The starting design was a 112-residue nanobody set against the strands and adjoining loops of a bacterial molybdopterin synthase sulfur carrier subunit.

Target sequence: MEILLFGITREIVGHSALRVPPGEETLHTVGDLKNWLASRYPELKKLSSLAVAVDSEYAMDDQPLSPQNEIALIPPVSGG

Starting nanobody: EVQLVESGGGLVQAGGSLRLSCVASGITHGLNSAAWYRQPPGNERDWVATIYGGLTDYADSVKGRFTVSRDNAKNTLYLQMNSLEPEDTATYYCWDARRNIWGQGTLVTVSS

Structure prediction before any mutation:
């Protein structure tokens, strides 16, 4: 599962895309993904907002994830 | 069955411009989640630009000079490269994030 990283989220993670390893997949929902990311990259918690897009639509925490989803991490609007 | 083919590379003088194309065949949903990478001679592949729906992002080294865009009707991803520098010399690759597939690359050489 590939997660595209934009702006400050890319800078925090150090990569433009992040692969979630198949053996790590306890991630059933968007909320699970957010928790997984925050545990590995604690600086993501410092952002005023952090949205997940699934298949080009902002997603609620309860939304299920599948391997076919196109996922991006959308940071808050950056101020300069 | 899905293939990405890059084109538009070549030799250009520093300060010049090129537009790269990446045409996707065998795709019914287009290149919604895609990126450009480049591999300078003797180096690892580096990220250049990403497009996801209408959102774009760029590596600091190309920001303001390069623009990624997409034509959904043609299943084509573009990279407009302006103000080229010798350090931009590389093989440029198109990447489809959804399918994790790469094109074969197109060589860009920027001479001083």
């Amino acid at each position: 599962m590939e997660i595209l990283l934009f702006g400050i989220t890319r800078e925090i993670v150090g990569h433009s895309a992040l692969r979630v390893p198949p053996g790590e997949e306890t991630l059933h929902t968007v909320g699970d993904l957010k928790n997984w990311l925050a545990s590995r990259y604690p600086e993501l918690k410092k952002l005023s907002s952090l949205a997940v897009a699934v298949d080009s639509e902002y997603a609620m925490d309860d939304q299920p994830l599948s391997p076919q989803n196109e996922i991006a991490l959308i940071p808050p609007v950056s101020g300069g | 069955e899905v293939q990405l083919v890059e084109s538009g590379g070549g030799l250009v003088q520093a300060g010049g411009s090129l537009r790269l194309s990446c045409v996707a065949s065998g795709i019914t949903h287009g290149l919604n989640s895609a990126a450009w990478y480049r591999q300078p001679p003797g180096n690892e592949r580096d990220w250049v630009a990403t497009i996801y729906g209408g959102l774009t992002d760029y590596a600091d080294s190309v920001k303001g000079r390069f623009t990624v865009s997409r034509d959904n009707a043609k299943n084509t991803l573009y990279l407009q490269m302006n103000s080229l520098e010798p350090e931009d010399t590389a093989t440029y690759y198109c990447w489809d994030a959804r399918r994790n597939i790469w094109g074969q690359g197109t060589l860009v050489t920027v001479s001083s």

Residues are numbered sequentially along each chain, not by an antibody scheme. In the binder's CDR2, Y52 lay among the target's L4, F6 and A72 and hydrogen-bonded to nearby backbone, while D57 formed a salt bridge with target R10. CDR1 reached target S56 and E70, CDR3 covered target E2, L4, A17 and E70, and the framework met target R10 and S16. All structures and binding changes described here were computed, not observed.

The first design carried S33->V/D57->N/Y58->L. In the starting baseline, binder S33 hydrogen-bonded to target E70, D57 engaged target F6, G7 and R10, and Y58 grazed that same arginine. The mutant was predicted to bind far less avidly than the baseline, and no reliable placement emerged. Losing both the serine hydroxyl and the aspartate charge was a plausible cause, although the mutations could not be separated.

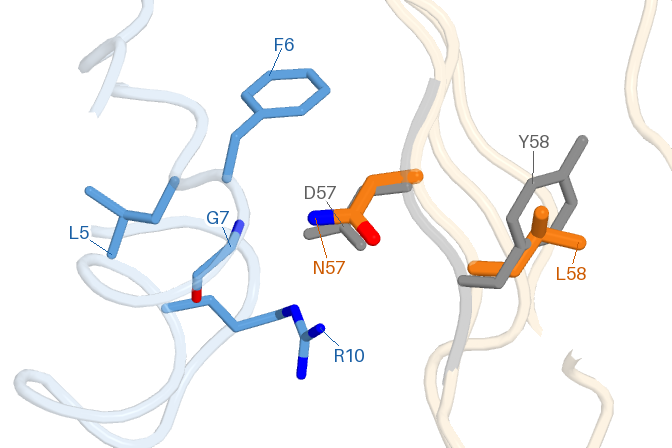
D57->N and Y58->L laid onto the earlier pose near target F6, G7 and R10, with old side chains gray, new ones orange and target residues blue. These views use one predicted model apiece and draw its polar contacts as dashes; a bond that most other predictions lack is treated as absent in the text.

G53->T added a side chain in CDR2, where glycine had only brushed target S56. The model counted it a gain for binding, and it became the baseline. The threonine rested against S56 and hydrogen-bonded to it. This apparently outweighed the loss of hydrogen bonds from binder N32 to target S56 and E70, and from binder S33 to E70.

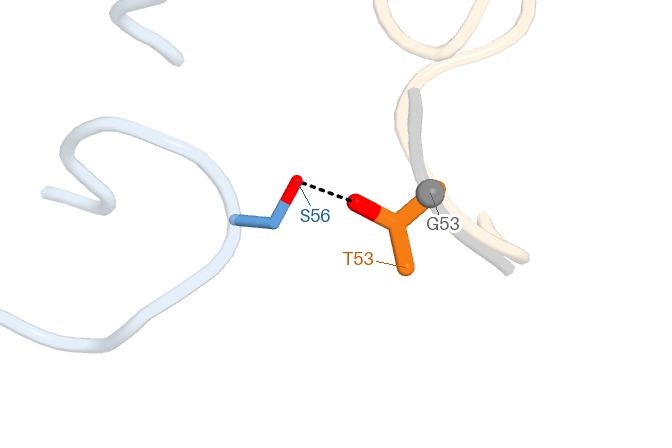
G53->T beside target S56.

T50->M/Y52->H/R98->Y altered CDR2 and CDR3 together. Binder T50 and Y52 had shared target L4 and F6, Y52 also bonded to the target backbone, and R98 paired with target E70. In predicted binding this design was far inferior to the baseline, and its position on the target was uncertain. The shorter histidine may have failed to span the tyrosine's site, and the lost arginine charge may have contributed.

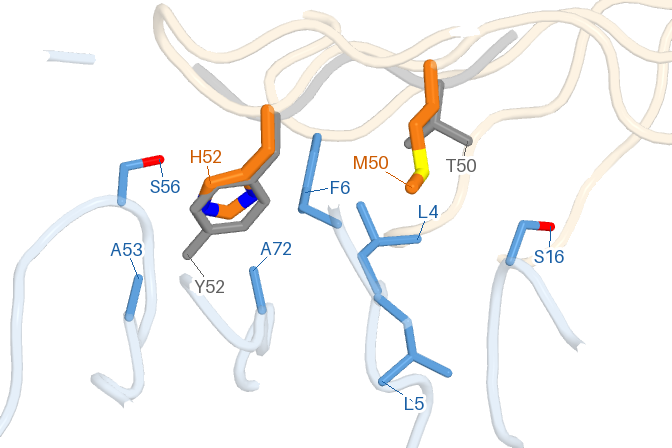
Y52->H and T50->M near target L4, F6, S16 and A72.

In Y52->D/N100->K, the same tyrosine was exchanged along with a CDR3 asparagine that hydrogen-bonded to target R19. This binder was expected to hold the target far less avidly than the baseline. Its contacts could not be assigned, but chemistry suggested two liabilities: a carboxylate on a largely nonpolar patch, and a lysine near an arginine.

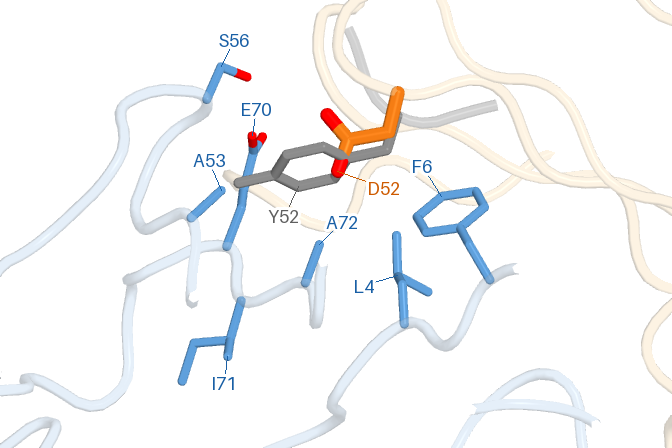
Y52->D among target L4, F6, E70 and A72.

T53->F/N100->S replaced the binder's threonine at target S56 and its asparagine at target R19. The pair was a computed gain for binding and was carried forward. The phenyl ring spread across target D55, S56 and E70, and the serine hydrogen-bonded to target E2. Binder S33 recovered its bond to E70, as did Y52 to the backbone of D55. Broader packing probably helped, since even polar residues offer a ring some carbon surface, but this design did not isolate either mutation.

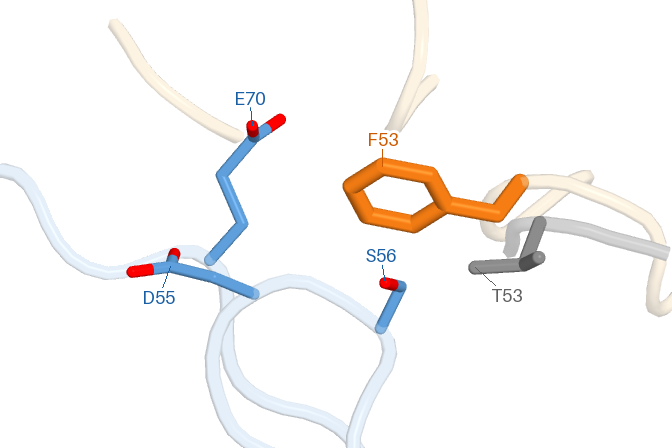
T53->F against target D55, S56 and E70.

S33->K changed the CDR1 serine that touched and hydrogen-bonded to target E70. The modelled binding was far inferior to that of the baseline, with no dependable pose. Lysine might seem a natural partner for glutamate, but a site that suited a short serine probably lacked room for it.

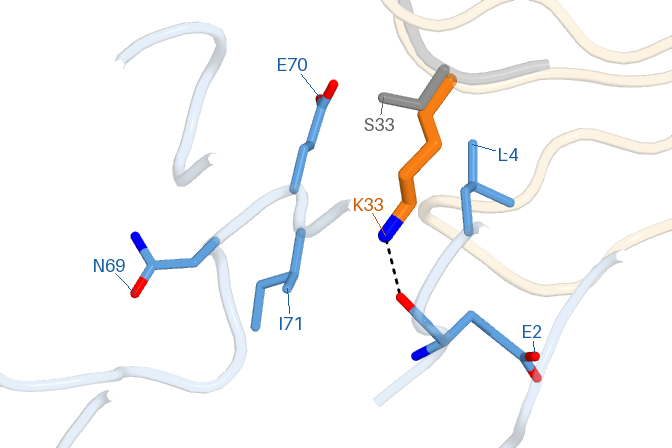
S33->K near target E2, L4 and E70.

D57->I/Y58->E returned to CDR2. The aspartate had leaned on target F6, accepted a backbone hydrogen bond from G7 and paired with R10, which the tyrosine scarcely reached. The mutant was predicted to bind much less avidly than the baseline and could not be placed reliably. Isoleucine could supply neither polar interaction, and an acid one position along apparently did not compensate.

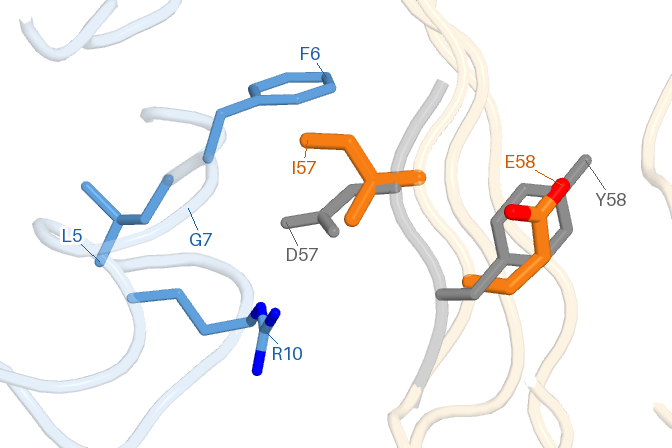
D57->I and Y58->E laid onto the earlier pose near target F6, G7 and R10.

F53->Y/D57->L/R98->Y involved the binder's ring over target D55, S56 and E70, its aspartate at target G7 and R10, and an arginine then contacting target Q68 and E70. The calculation made this a large loss for binding and gave no trustworthy complex. Removal of the aspartate was again a suspect, though either tyrosine could have shared the blame.

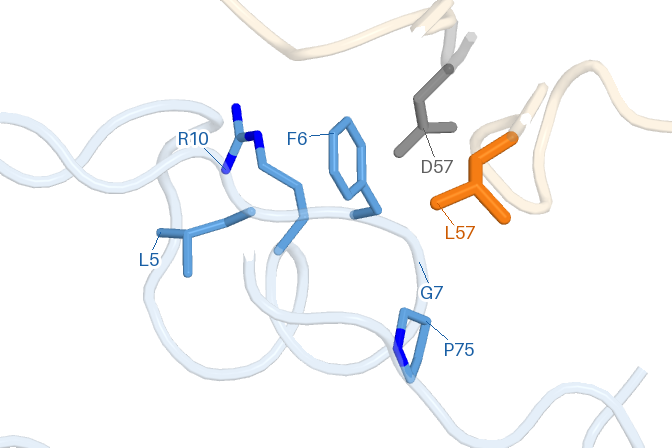
D57->L near target F6, G7 and R10.

F53->W/S100->R enlarged both that ring and the binder serine bonded to target E2. Predicted binding was inferior to the baseline's. The tryptophan still covered target D55 and S56 but no longer E70, and the arginine lay against E2 without the hydrogen bond, close to the like charge of target R19. Binder T50 also left target L4. Poorer fit, repulsion or both may have outweighed a new salt bridge from binder R98 to E70.

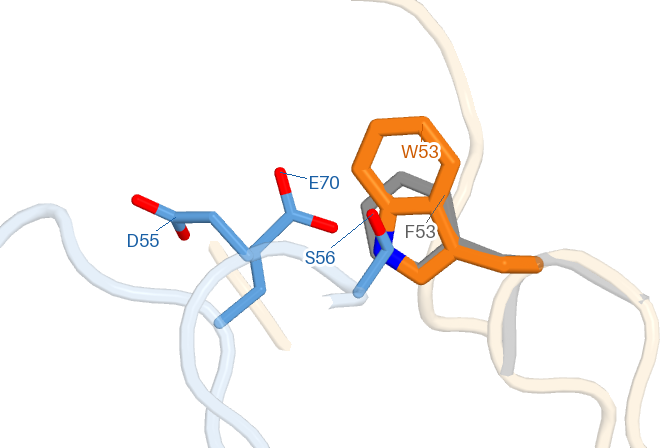
F53->W beside target D55, S56 and E70.

F53->I alone put a branched aliphatic group in place of the ring spanning target D55, S56 and E70. This binder was expected to bind far less avidly than the baseline. Isoleucine reached only S56, and neighbouring binder Y52 lost its packing there along with its backbone bonds to target A53 and D55, although binder R98 gained the salt bridge to E70. The phenyl ring thus seemed both to cover surface and to steady the tyrosine.

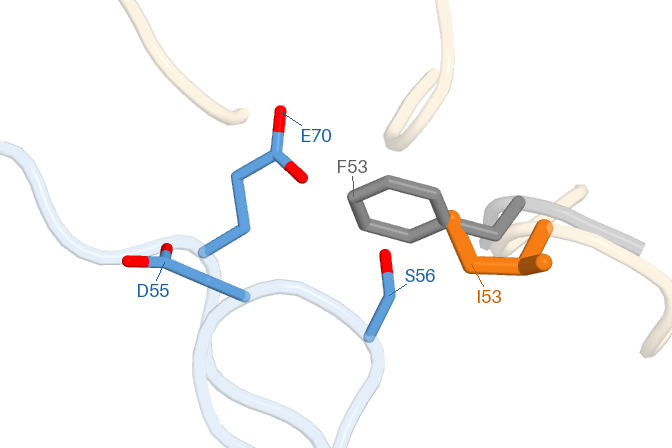
F53->I beside target D55, S56 and E70.

T56->I changed a CDR2 residue at the fringe of target F6. By prediction it made essentially no difference to binding, and the baseline stood. The isoleucine remained just as peripheral, so its added hydrophobic surface probably had nothing to bury. The salt bridge between binder R98 and target E70 appeared again, without evident benefit.

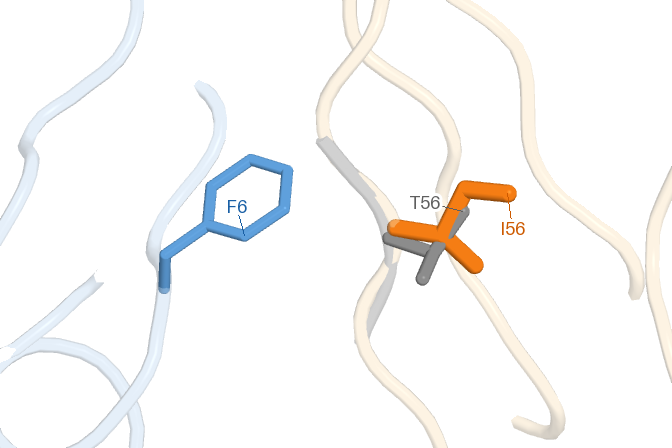
T56->I near target F6.

Y52->L/D57->E replaced the binder's tyrosine on the patch around target L4, F6 and A72 and its aspartate at target G7 and R10. The design was far inferior to the baseline in computed binding, and its orientation was unresolved. Keeping hydrophobicity and charge was apparently not enough: leucine had no hydroxyl for the target backbone, and the longer glutamate may have overshot G7.

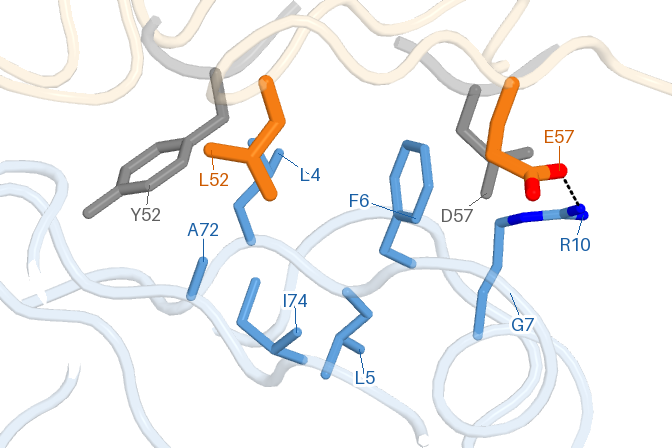
Y52->L and D57->E near target L4, F6, G7 and R10.

A97->D introduced an acid where a CDR3 alanine rested on target L4. The mutant was predicted to bind far less avidly than the baseline. The aspartate still met L4 but sat near the negative charge of target E2, and binder S33 lost its hydrogen bond to target E70 while R98 gained a salt bridge there. Repulsion and the cost of stripping water from a carboxylate were the likely penalties.

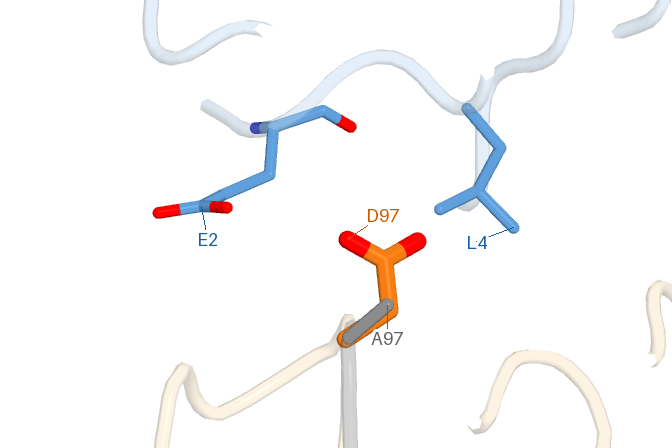
A97->D beside target E2 and L4.

T50->Q/I51->M/L55->H reworked CDR2, where T50 lay against target L4 and F6, I51 skimmed L4, and L55 touched F6. The set was a predicted gain for binding and became the baseline. Glutamine kept the threonine's packing, extended it to target S16 and hydrogen-bonded to the backbone of target L5 and S16. Histidine retained F6 and, like binder Y52, reached target I74, while methionine stayed marginal. Binder S100 added a bond to target R19, and S33 lost its packing on target E70. The backbone bonds and wider coverage were plausible causes, but no single mutation could be credited.

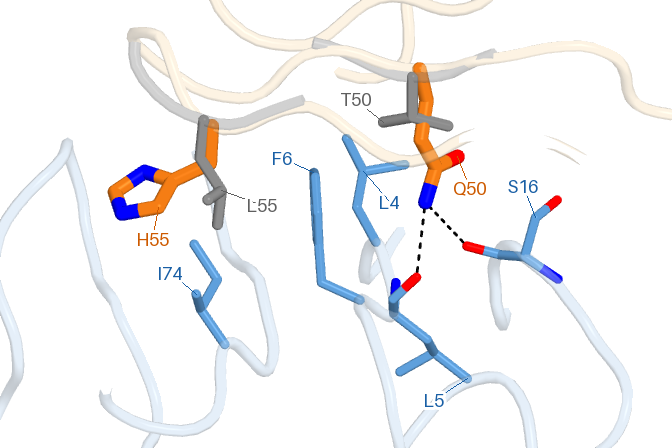
T50->Q and L55->H with target L4, L5, F6, S16 and I74.

Y52->R exchanged the binder tyrosine, which now packed across a surface including target L4, F6, I71, A72 and I74 and bonded to the backbone of target A53, D55, S56 and E70. Modelled binding fell far below the baseline, and no credible arrangement was found. A flexible, charged chain presumably could not replace a rigid ring tipped with a hydroxyl.

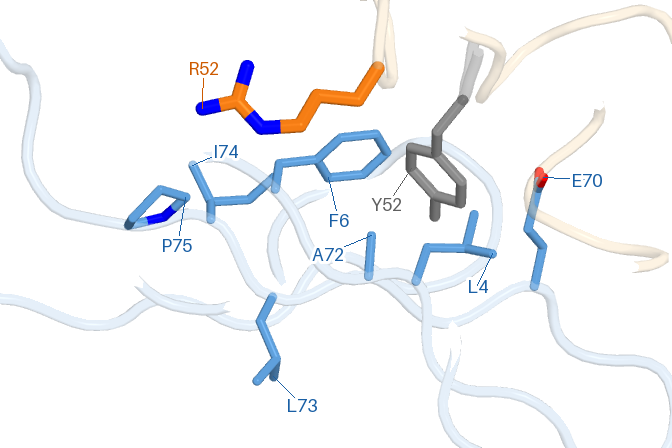
Y52->R among target L4, F6, E70, A72 and I74.

F53->V shortened the binder side chain lying over target D55, S56 and E70. The design was expected to bind less avidly than the baseline. Valine, like isoleucine, reached only S56. Binder Y52 lost its bond to target A53 and its contact with I74, S33 traded its hydrogen bond to target E70 for packing, and D57 settled against target R10. Reduced coverage again seemed the best explanation.

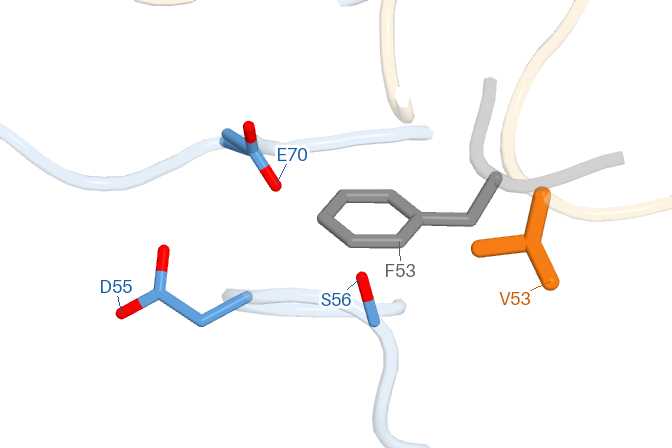
F53->V beside target D55, S56 and E70.

S100->A removed the CDR3 hydroxyl that hydrogen-bonded to target E2 and R19. The computed effect on binding was negligible, and the baseline was kept. Alanine made only glancing contact with E2, so the lost bonds were apparently worth little, perhaps because water could replace them. This also suggested that F53 had supplied most of the earlier joint gain.

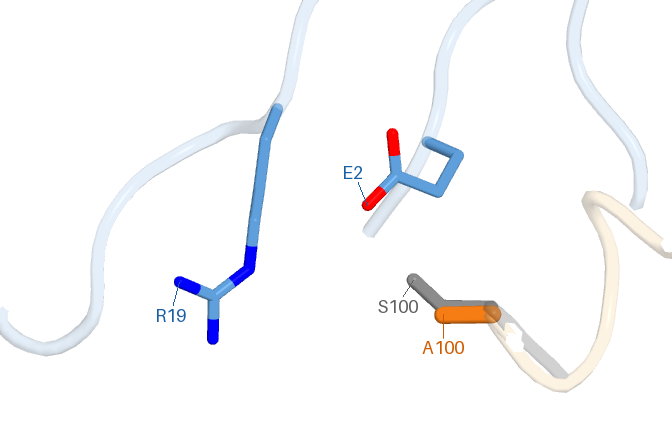
S100->A near target E2 and R19.

The best design overall carried T50->Q/I51->M/G53->F/L55->H/N100->S. It was predicted to bind far better than the start, through a confidently modelled interface.

Final nanobody: EVQLVESGGGLVQAGGSLRLSCVASGITHGLNSAAWYRQPPGNERDWVAQMYFGHTDYADSVKGRFTVSRDNAKNTLYLQMNSLEPEDTATYYCWDARRSIWGQGTLVTVSS

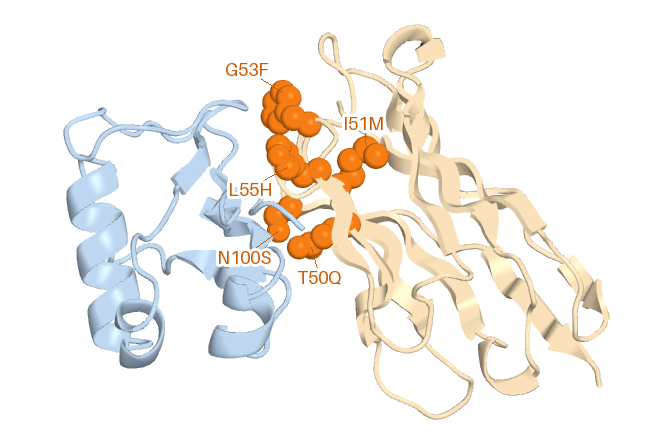
The final complex, with the target pale blue, the binder pale orange and side chains that differ from the start as orange spheres.

Against this target, the predictions favored an interface carried by CDR2. They called for tyrosine at binder position 52, joining nonpolar packing around target L4 and F6 to backbone hydrogen bonds, and phenylalanine at 53, covering target D55, S56 and E70. Aspartate at 57 suited target G7 and R10, although it was only ever replaced alongside other mutations. Glutamine at 50 and histidine at 55, introduced with methionine at 51, extended the interface to more target backbone and to I74.

Outside CDR2, the predictions favored keeping small residues, serine at binder position 33 by target E70 and alanine at 97 on target L4. Binder positions 56 and 100 tolerated isoleucine and alanine respectively. The changes to avoid were lysine at 33, a charge at 52, an acid near target E2 at 97, branched aliphatic groups in place of F53, and probably any loss of D57 or a positive charge beside target R19.